# Reshaping a minibinder for an SHSP domain-containing protein

The target is an SHSP domain-containing protein from Candidatus Magasanikbacteria.

Target sequence: MFTNNQSVFLSDNVPMEEGIELAAQLAPSGARHESEGQLSIDVAQTAEELIIVATMAGATPDKVELHLHNDVLTIRGERATPIPNGAEHFYEECYWGKFSRTIVLPTDVAPEFAKAEYRNGVLTVRLPKKQADNKIPIFVVEE

Starting binder: PEYVEEEFENPDPDGAVARYPVESAGENNLIDVLLQPITRARVRVPRDAEDPDDVEVEREPLPQ

The two are predicted to dock like this:
């Protein structure tokens, strides 16, 4: 039931309430996924950062989610097949549907400086490592 | 319990970062732990984790 994915009970030609019921026949009906597919990733590092790369050609960029908390990174997204309903399949080997991967990172990172780029179906996430910054705060006490 | 807890150790001082799957999290929780040499980690995962914030990790060096 996507409001933006042209749901079902589309009305008519009412000016302000024109629903888009018609396209709902091609939209997912929802609640049918038993599990998410596993996203394949590469994880690498340099001295300064962790780098995560995922190939997800065909994924809708605005449905790609990145979540980083307590050095746990989760990547989620969704890919819909471009093959129309009713087509005769001879075989199917690609994965279509929701996918995810969760990784406990090997080192502390600074999430406020994380950068992510999605280009040509490839997601690249760069996570700067925390420096061992031993700055000692000096509190000036004025009596 | 509503949580699964696993511990992992990478005891090899000359080894690389090692990857360990969290097997007790179930088929819908595809979680890998990447762990530095001479380090252990304790990972706590809710059995029905829907929120990444529910995964907790603690890392510490192994005694030499």
């Amino acid at each position: 039931m996507f409001t933006n994915n042209q749901s079902v009970f589309l009305s008519d030609n009412v000016p302000m309430e024109e629903g888009i019921e018609l396209a709902a026949q091609l939209a997912p009906s929802g609640a049918r996924h038993e599990s998410e597919g596993q996203l394949s990733i590469d994880v690498a590092q340099t001295a300064e950062e962790l780098i995560i790369v995922a190939t997800m050609a065909g994924a809708t960029p605005d449905k790609v989610e990145l979540h980083l908390h307590n050095d746990v990174l989760t990547i989620r997204g969704e890919r819909a097949t471009p093959i129309p309903n009713g087509a005769e399949h001879f075989y199917e080997e690609c994965y279509w549907g929701k996918f995810s991967r969760t990784i406990v990172l090997p080192t502390d990172v600074a999430p406020e400086f994380a950068k992510a780029e999605y280009r040509n179906g490839v997601l690249t996430v760069r996570l700067p490592k925390k420096q061992a910054d031993n700055k000692i705060p000096i509190f000036v006490v004025e009596e | 319990p509503e949580y699964v807890e696993e511990e992992f150790e990478n005891p090899d001082p000359d080894g690389a970062v090692a990857r360990y799957p969290v097997e007790s999290a179930g088929e819908n929780n595809l979680i890998d732990v990447l762990l530095q040499p001479i380090t252990r980690a304790r990972v706590r995962v809710p059995r029905d984790a829907e929120d990444p914030d529910d995964v907790e990790v603690e890392r510490e060096p192994l005694p030499q």

All structures and outcomes here are computed predictions, with no affinity measurements behind them.

## Round 1: D32L + Q36H

What do these substitutions do to the starting binder, our first template?

Result: Predicted affinity falls sharply. Binder strand residue D32 originally forms a salt bridge with target R101 and backbone hydrogen bonds with target T102 and V104, while loop residue Q36 rests against target P106. The variant cannot be placed reliably, and neither substitution can be blamed alone.

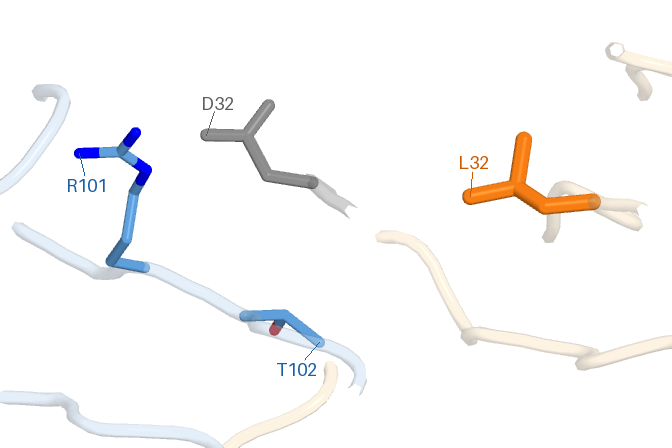
D32L overlaid on the template pose near target R101 and T102, with the old side chain gray, the new orange and target residues blue. In every panel, a dashed line is a polar contact in that particular model; the description keeps to bonds found in a majority of the models.

## Round 2: V33W + D53N

How does the binder respond to a bulkier strand residue and an uncharged loop residue?

Result: It ranks far worse. In the template, V33 touches target V104 and D53 touches target H69. Tryptophan may crowd the paired strands, but no dependable complex emerges to show this.

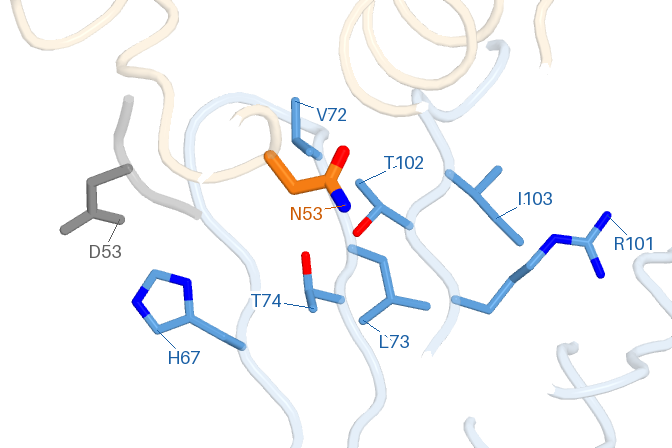
D53N overlaid on the template pose, with target H67, V72 and T74.

## Round 3: D32Q

What happens when glutamine replaces the binder's D32?

Result: D32Q is predicted to be strongly deleterious, leaving the binding mode uncertain. Glutamine can make the same backbone hydrogen bonds, but is longer and uncharged. This suggests that the salt bridge to target R101 matters.

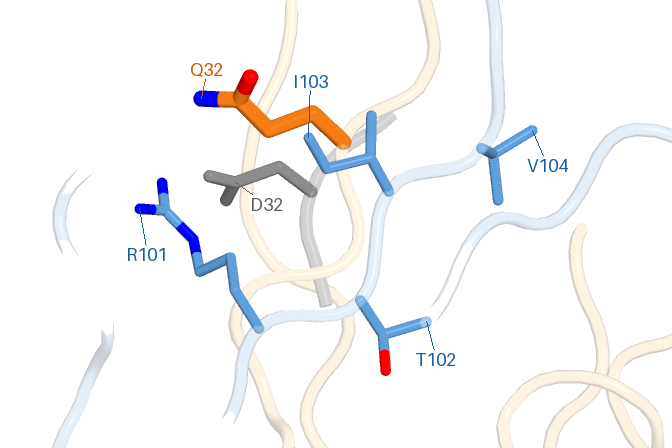
D32Q overlaid on the template pose beside target R101 through V104.

## Round 4: L30Y + I31M + V33E + E50Y

How do these strand and loop substitutions fare together?

Result: They are predicted to destabilize the complex greatly. Template residues L30, I31 and V33 lie against target Q38, T102 and V104 respectively, while E50 grazes target R76. Placing a charge against valine could be costly, though the variant has no trustworthy placement.

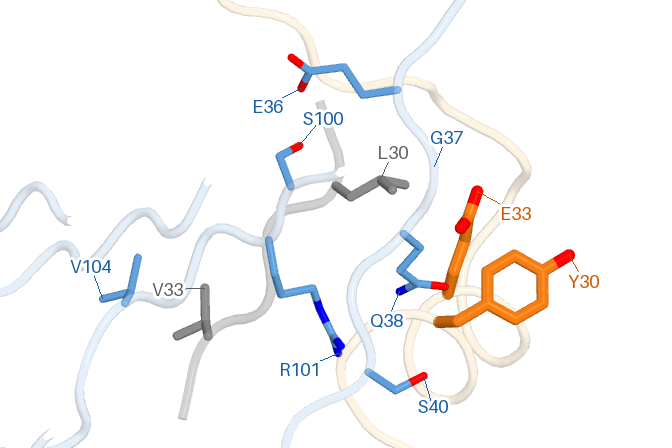
L30Y and V33E overlaid on the template pose, with target Q38, R101 and V104.

## Round 5: L34F

What does an aromatic ring do at binder strand position 34?

Result: Predicted affinity increases, and L34F enters the template. Like leucine, phenylalanine contacts target V43, I103 and P106 and bonds to the target's V104 backbone. Its larger ring probably fills this hydrophobic patch more fully. The binder also shifts, bringing its V17 against target P106.

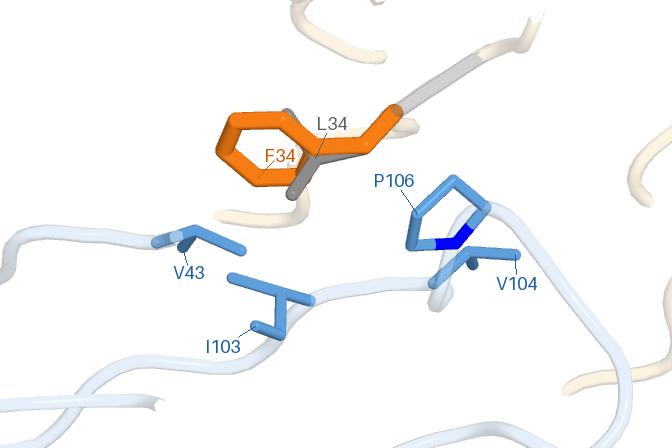
L34F beside target V43, I103 and P106, with the old binder overlaid on the new pose.

## Round 6: D32W + D51E + P52M + D53Y

What follows from enlarging one strand residue and three loop residues?

Result: Predicted affinity decreases steeply, with no clear docking arrangement. Tryptophan cannot keep the salt bridge to target R101. The binder's loop also has contacts at stake: P52 meets target H67 and T74, and D53 now hydrogen-bonds to target H67. Binder D51 has no lasting partner.

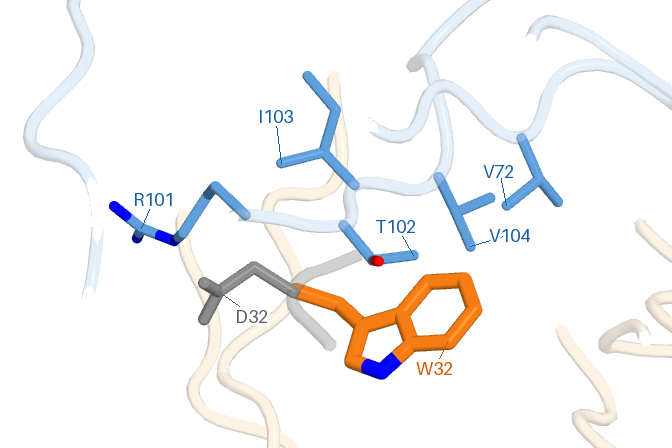
D32W overlaid on the template pose near target V72, R101 and V104.

## Round 7: L30R + L35F + Q36L + R59M

How does this redistribution of charge and hydrophobicity fare?

Result: The variant ranks far worse and lacks a reliable placement. Template strand residue R59 forms salt bridges with target D71 and D108 and a hydrogen bond to the target's L105 backbone. Methionine's side chain can supply none of these, although the other substitutions may contribute.

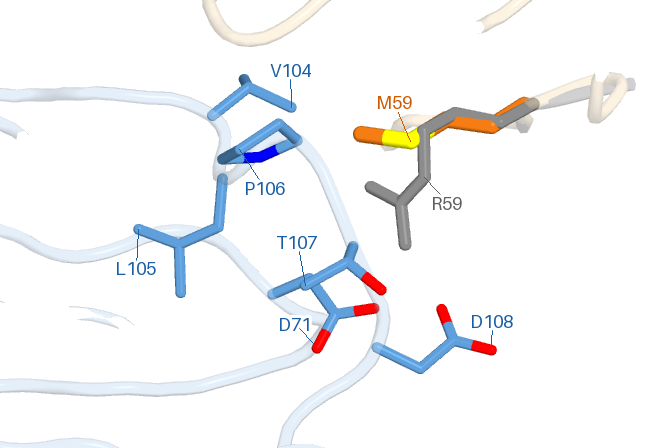
R59M overlaid on the template pose, with target D71, L105 and D108.

## Round 8: P21T + E27K

What is the effect of replacing a strand proline and reversing a loop charge?

Result: The pair is predicted to be highly deleterious, and no convincing complex appears. Neither binder position steadily touches the target in the template, so contacts do not explain this.

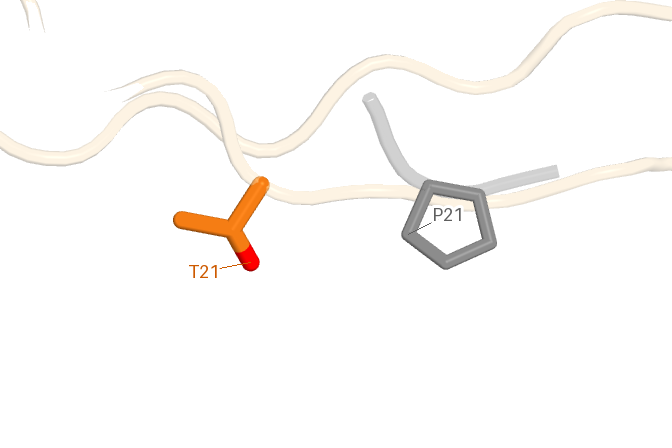
P21T overlaid on the template pose, with no target residue close enough to draw.

## Round 9: L30I + L35F + E50Q + D53F

How does a less acidic, more aromatic binder compare?

Result: Predicted affinity falls a long way, and the bound arrangement is unresolved. Phenylalanine cannot reproduce binder D53's hydrogen bond to target H67, one possible cause. The set also alters L30, which leans on target Q38, and L35 and E50, which only brush the target.

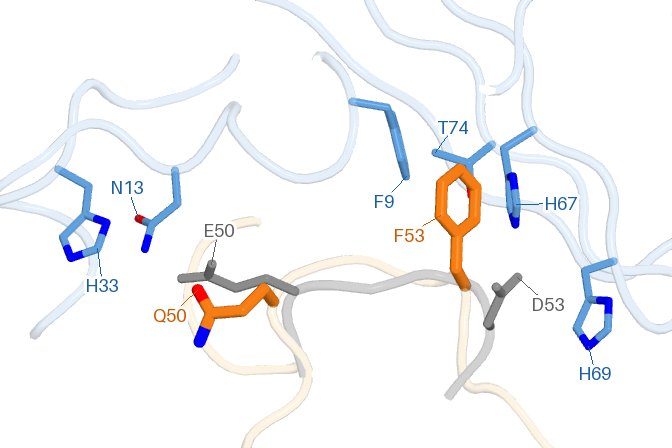
D53F and E50Q overlaid on the template pose, with target H33, H67 and H69.

## Round 10: E27K

What does this charge reversal do alone?

Result: E27K ranks far worse, again without a dependable complex. It could therefore account for round 8. Binder E27 has no persistent target contact, leaving the cause unexplained.

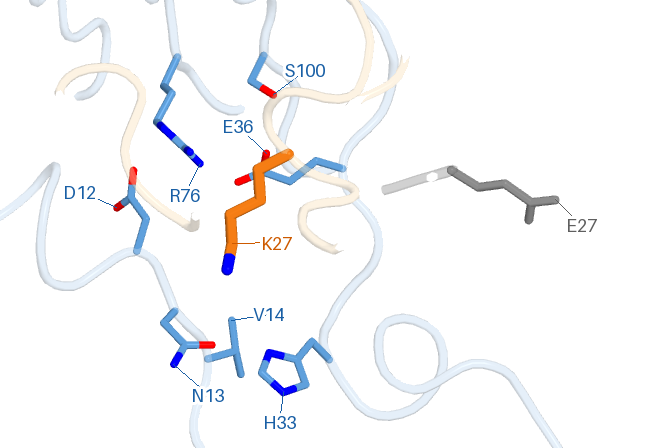
E27K overlaid on the template pose, with target D12, E36 and R76.

## Round 11: L30F + V33E + F34H + D53E

What happens when two strand positions turn polar and two loop residues grow?

Result: The set is predicted to destabilize the complex severely. Template residues V33 and F34 cover target V104 and the V43, I103 and P106 patch. Polar replacements plausibly suit that surface poorly, but their contacts cannot be determined, and the loop substitutions may also matter.

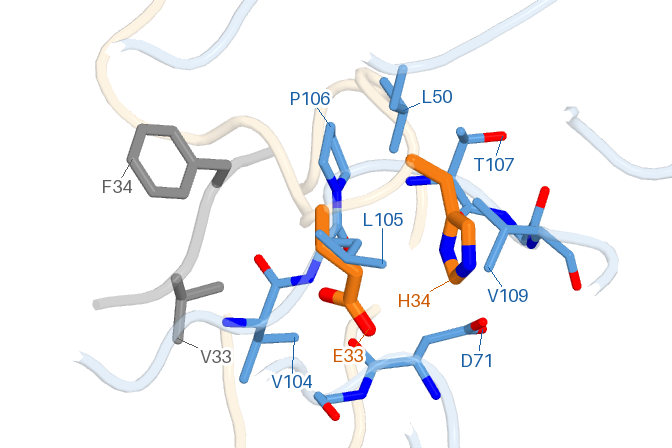
F34H and V33E overlaid on the template pose, with target V72, V104 and P106.

## Round 12: V17F + P52E

How do larger side chains fare in two binder loops?

Result: Predicted affinity decreases. Binder F17 keeps valine's contact with target P106 and adds target V43, Q45 and L50. Binder E52 hydrogen-bonds to target H67 and T74, which proline merely touched. Extra contacts need not help: losing proline's rigidity or stripping water from glutamate might outweigh them.

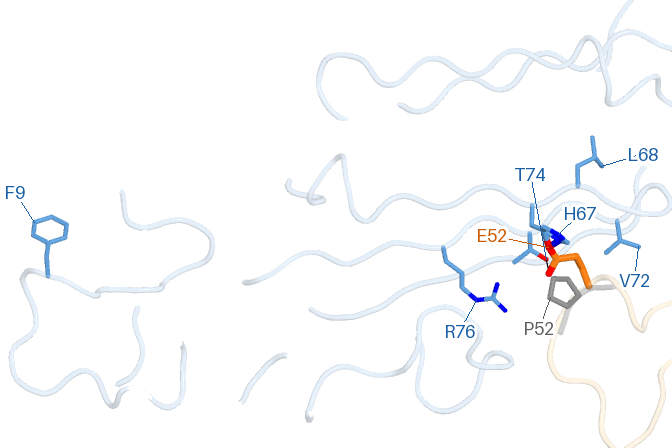
P52E with target H67, V72 and T74.

## Round 13: V17P

What does proline do at this loop position?

Result: V17P is predicted to be deleterious. Binder residue 17 leaves target P106 and only skims target Q45. The binder shifts, and its P52 loses contact with target H67. These losses may explain the decline in this template.

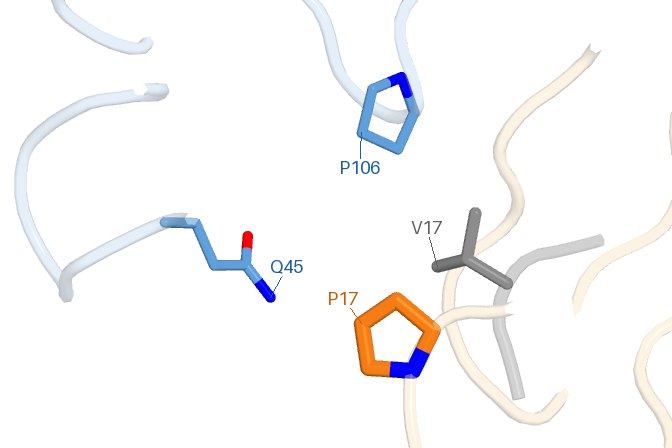
V17P with target Q45 and P106.

## Round 14: E2D

Does shortening an acidic side chain near the binder's amino terminus matter?

Result: E2D is predicted to be neutral, and the template stays unchanged. The charge is conserved, and neither residue steadily contacts the target.

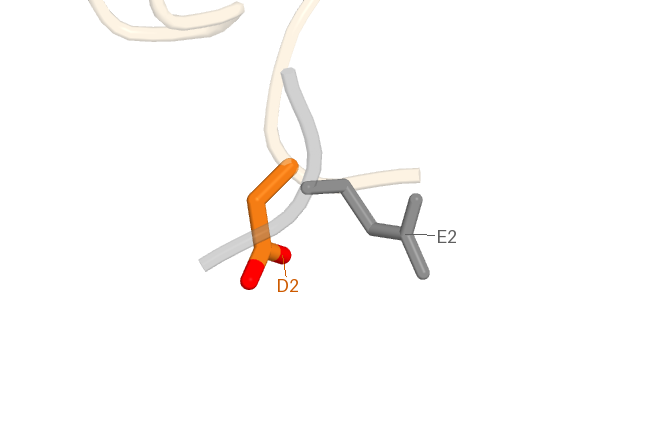
E2D, with no target residue close enough to draw.

## Round 15: E2D + V17P + E27K + L30P

How do three familiar substitutions behave alongside proline at loop position 30?

Result: Predicted affinity rises, and all four join the template. Binder P30 gives up leucine's contact with target Q38 and its backbone hydrogen bond with target T102. Binder P17 skims target Q45, while D2 and K27 have no steady partners.

As the binder shifts, its Q36 gains a hydrogen bond to target Q45 and its R59 gains one to the target's T107 backbone, although its P52 leaves target H67. The new bonds may outweigh the losses. L30P could be reshaping the loop, but it is untested alone. Evidently, substitutions that hurt separately can be tolerated in combination.

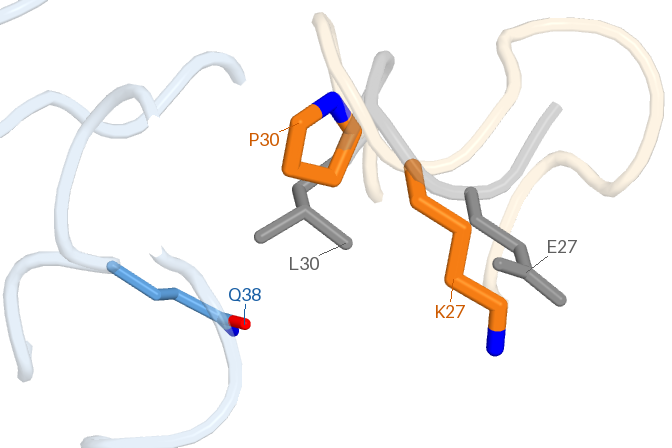
L30P and E27K, with target Q38.

## Round 16: R59H

What changes when histidine replaces the binder's R59?

Result: R59H ranks worse. Histidine still touches target D71 and bonds to the target's L105 backbone, but loses the salt bridges to target D71 and D108 and the bond to target T107. The site appears to favor arginine's reach and positive charge.

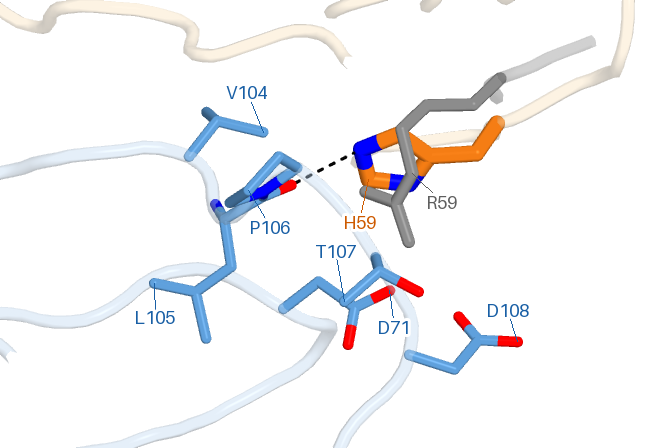
R59H with target D71, L105, T107 and D108.

## Round 17: P21T + E23K

How does P21T fare with a different loop charge reversal?

Result: The pair is predicted to be beneficial and is carried forward. Neither binder position steadily contacts the target before or after, so contacts offer no explanation. An effect on strand shape or overall charge is possible.

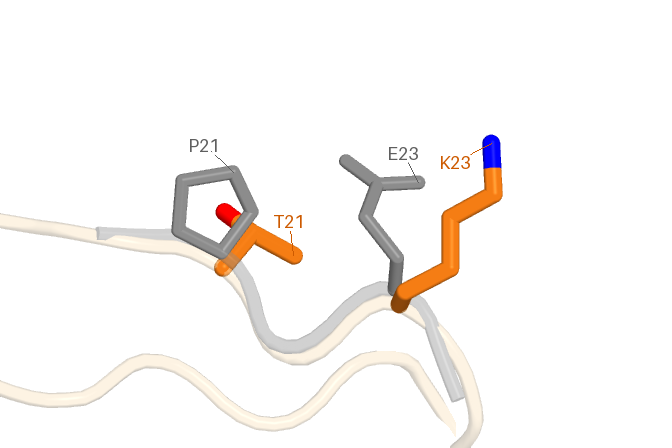
E23K and P21T, with the old binder overlaid on the new pose and no target residue close enough to draw.

## What the predictions favor

The best design carries E2D + V17P + P21T + E23K + E27K + L30P + L34F. It ranks far better than the start, and its interface is modelled with confidence.

Final binder: PDYVEEEFENPDPDGAPARYTVKSAGKNNPIDVFLQPITRARVRVPRDAEDPDDVEVEREPLPQ

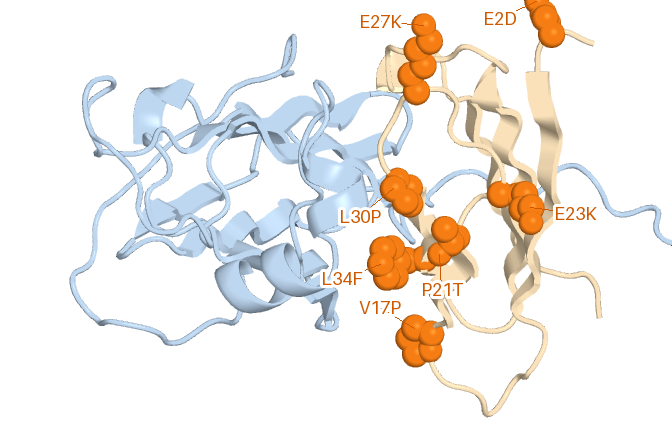
The final complex, with the target pale blue, the binder pale orange and side chains that differ from the start as orange spheres.

The predictions favor a binder strand whose backbone pairs with target T102 and V104. Along it, they favor aspartate at 32 facing target R101, aliphatic side chains at 31 and 33, and phenylalanine at 34 against target V43, I103 and P106. On another strand, arginine at 59 bridges target D71 and D108. Single substitutions support the choices at 32, 34 and 59.

Around this core, polar binder residues supply hydrogen bonds: N29 to target E36, G37 and S100, Q36 to target Q45, and D53 to target H67. The binder's small nonpolar P52, V55 and V57 rest on target T74, V72 and V104 respectively.

The predictions argue against removing the charge at binder position 32 or 59. Bulk or charge at 33 and histidine at 34 also look unfavorable, though only combinations test them. V17P and E27K hurt alone yet appear in the best design, so judge such loop substitutions in the template that will carry them.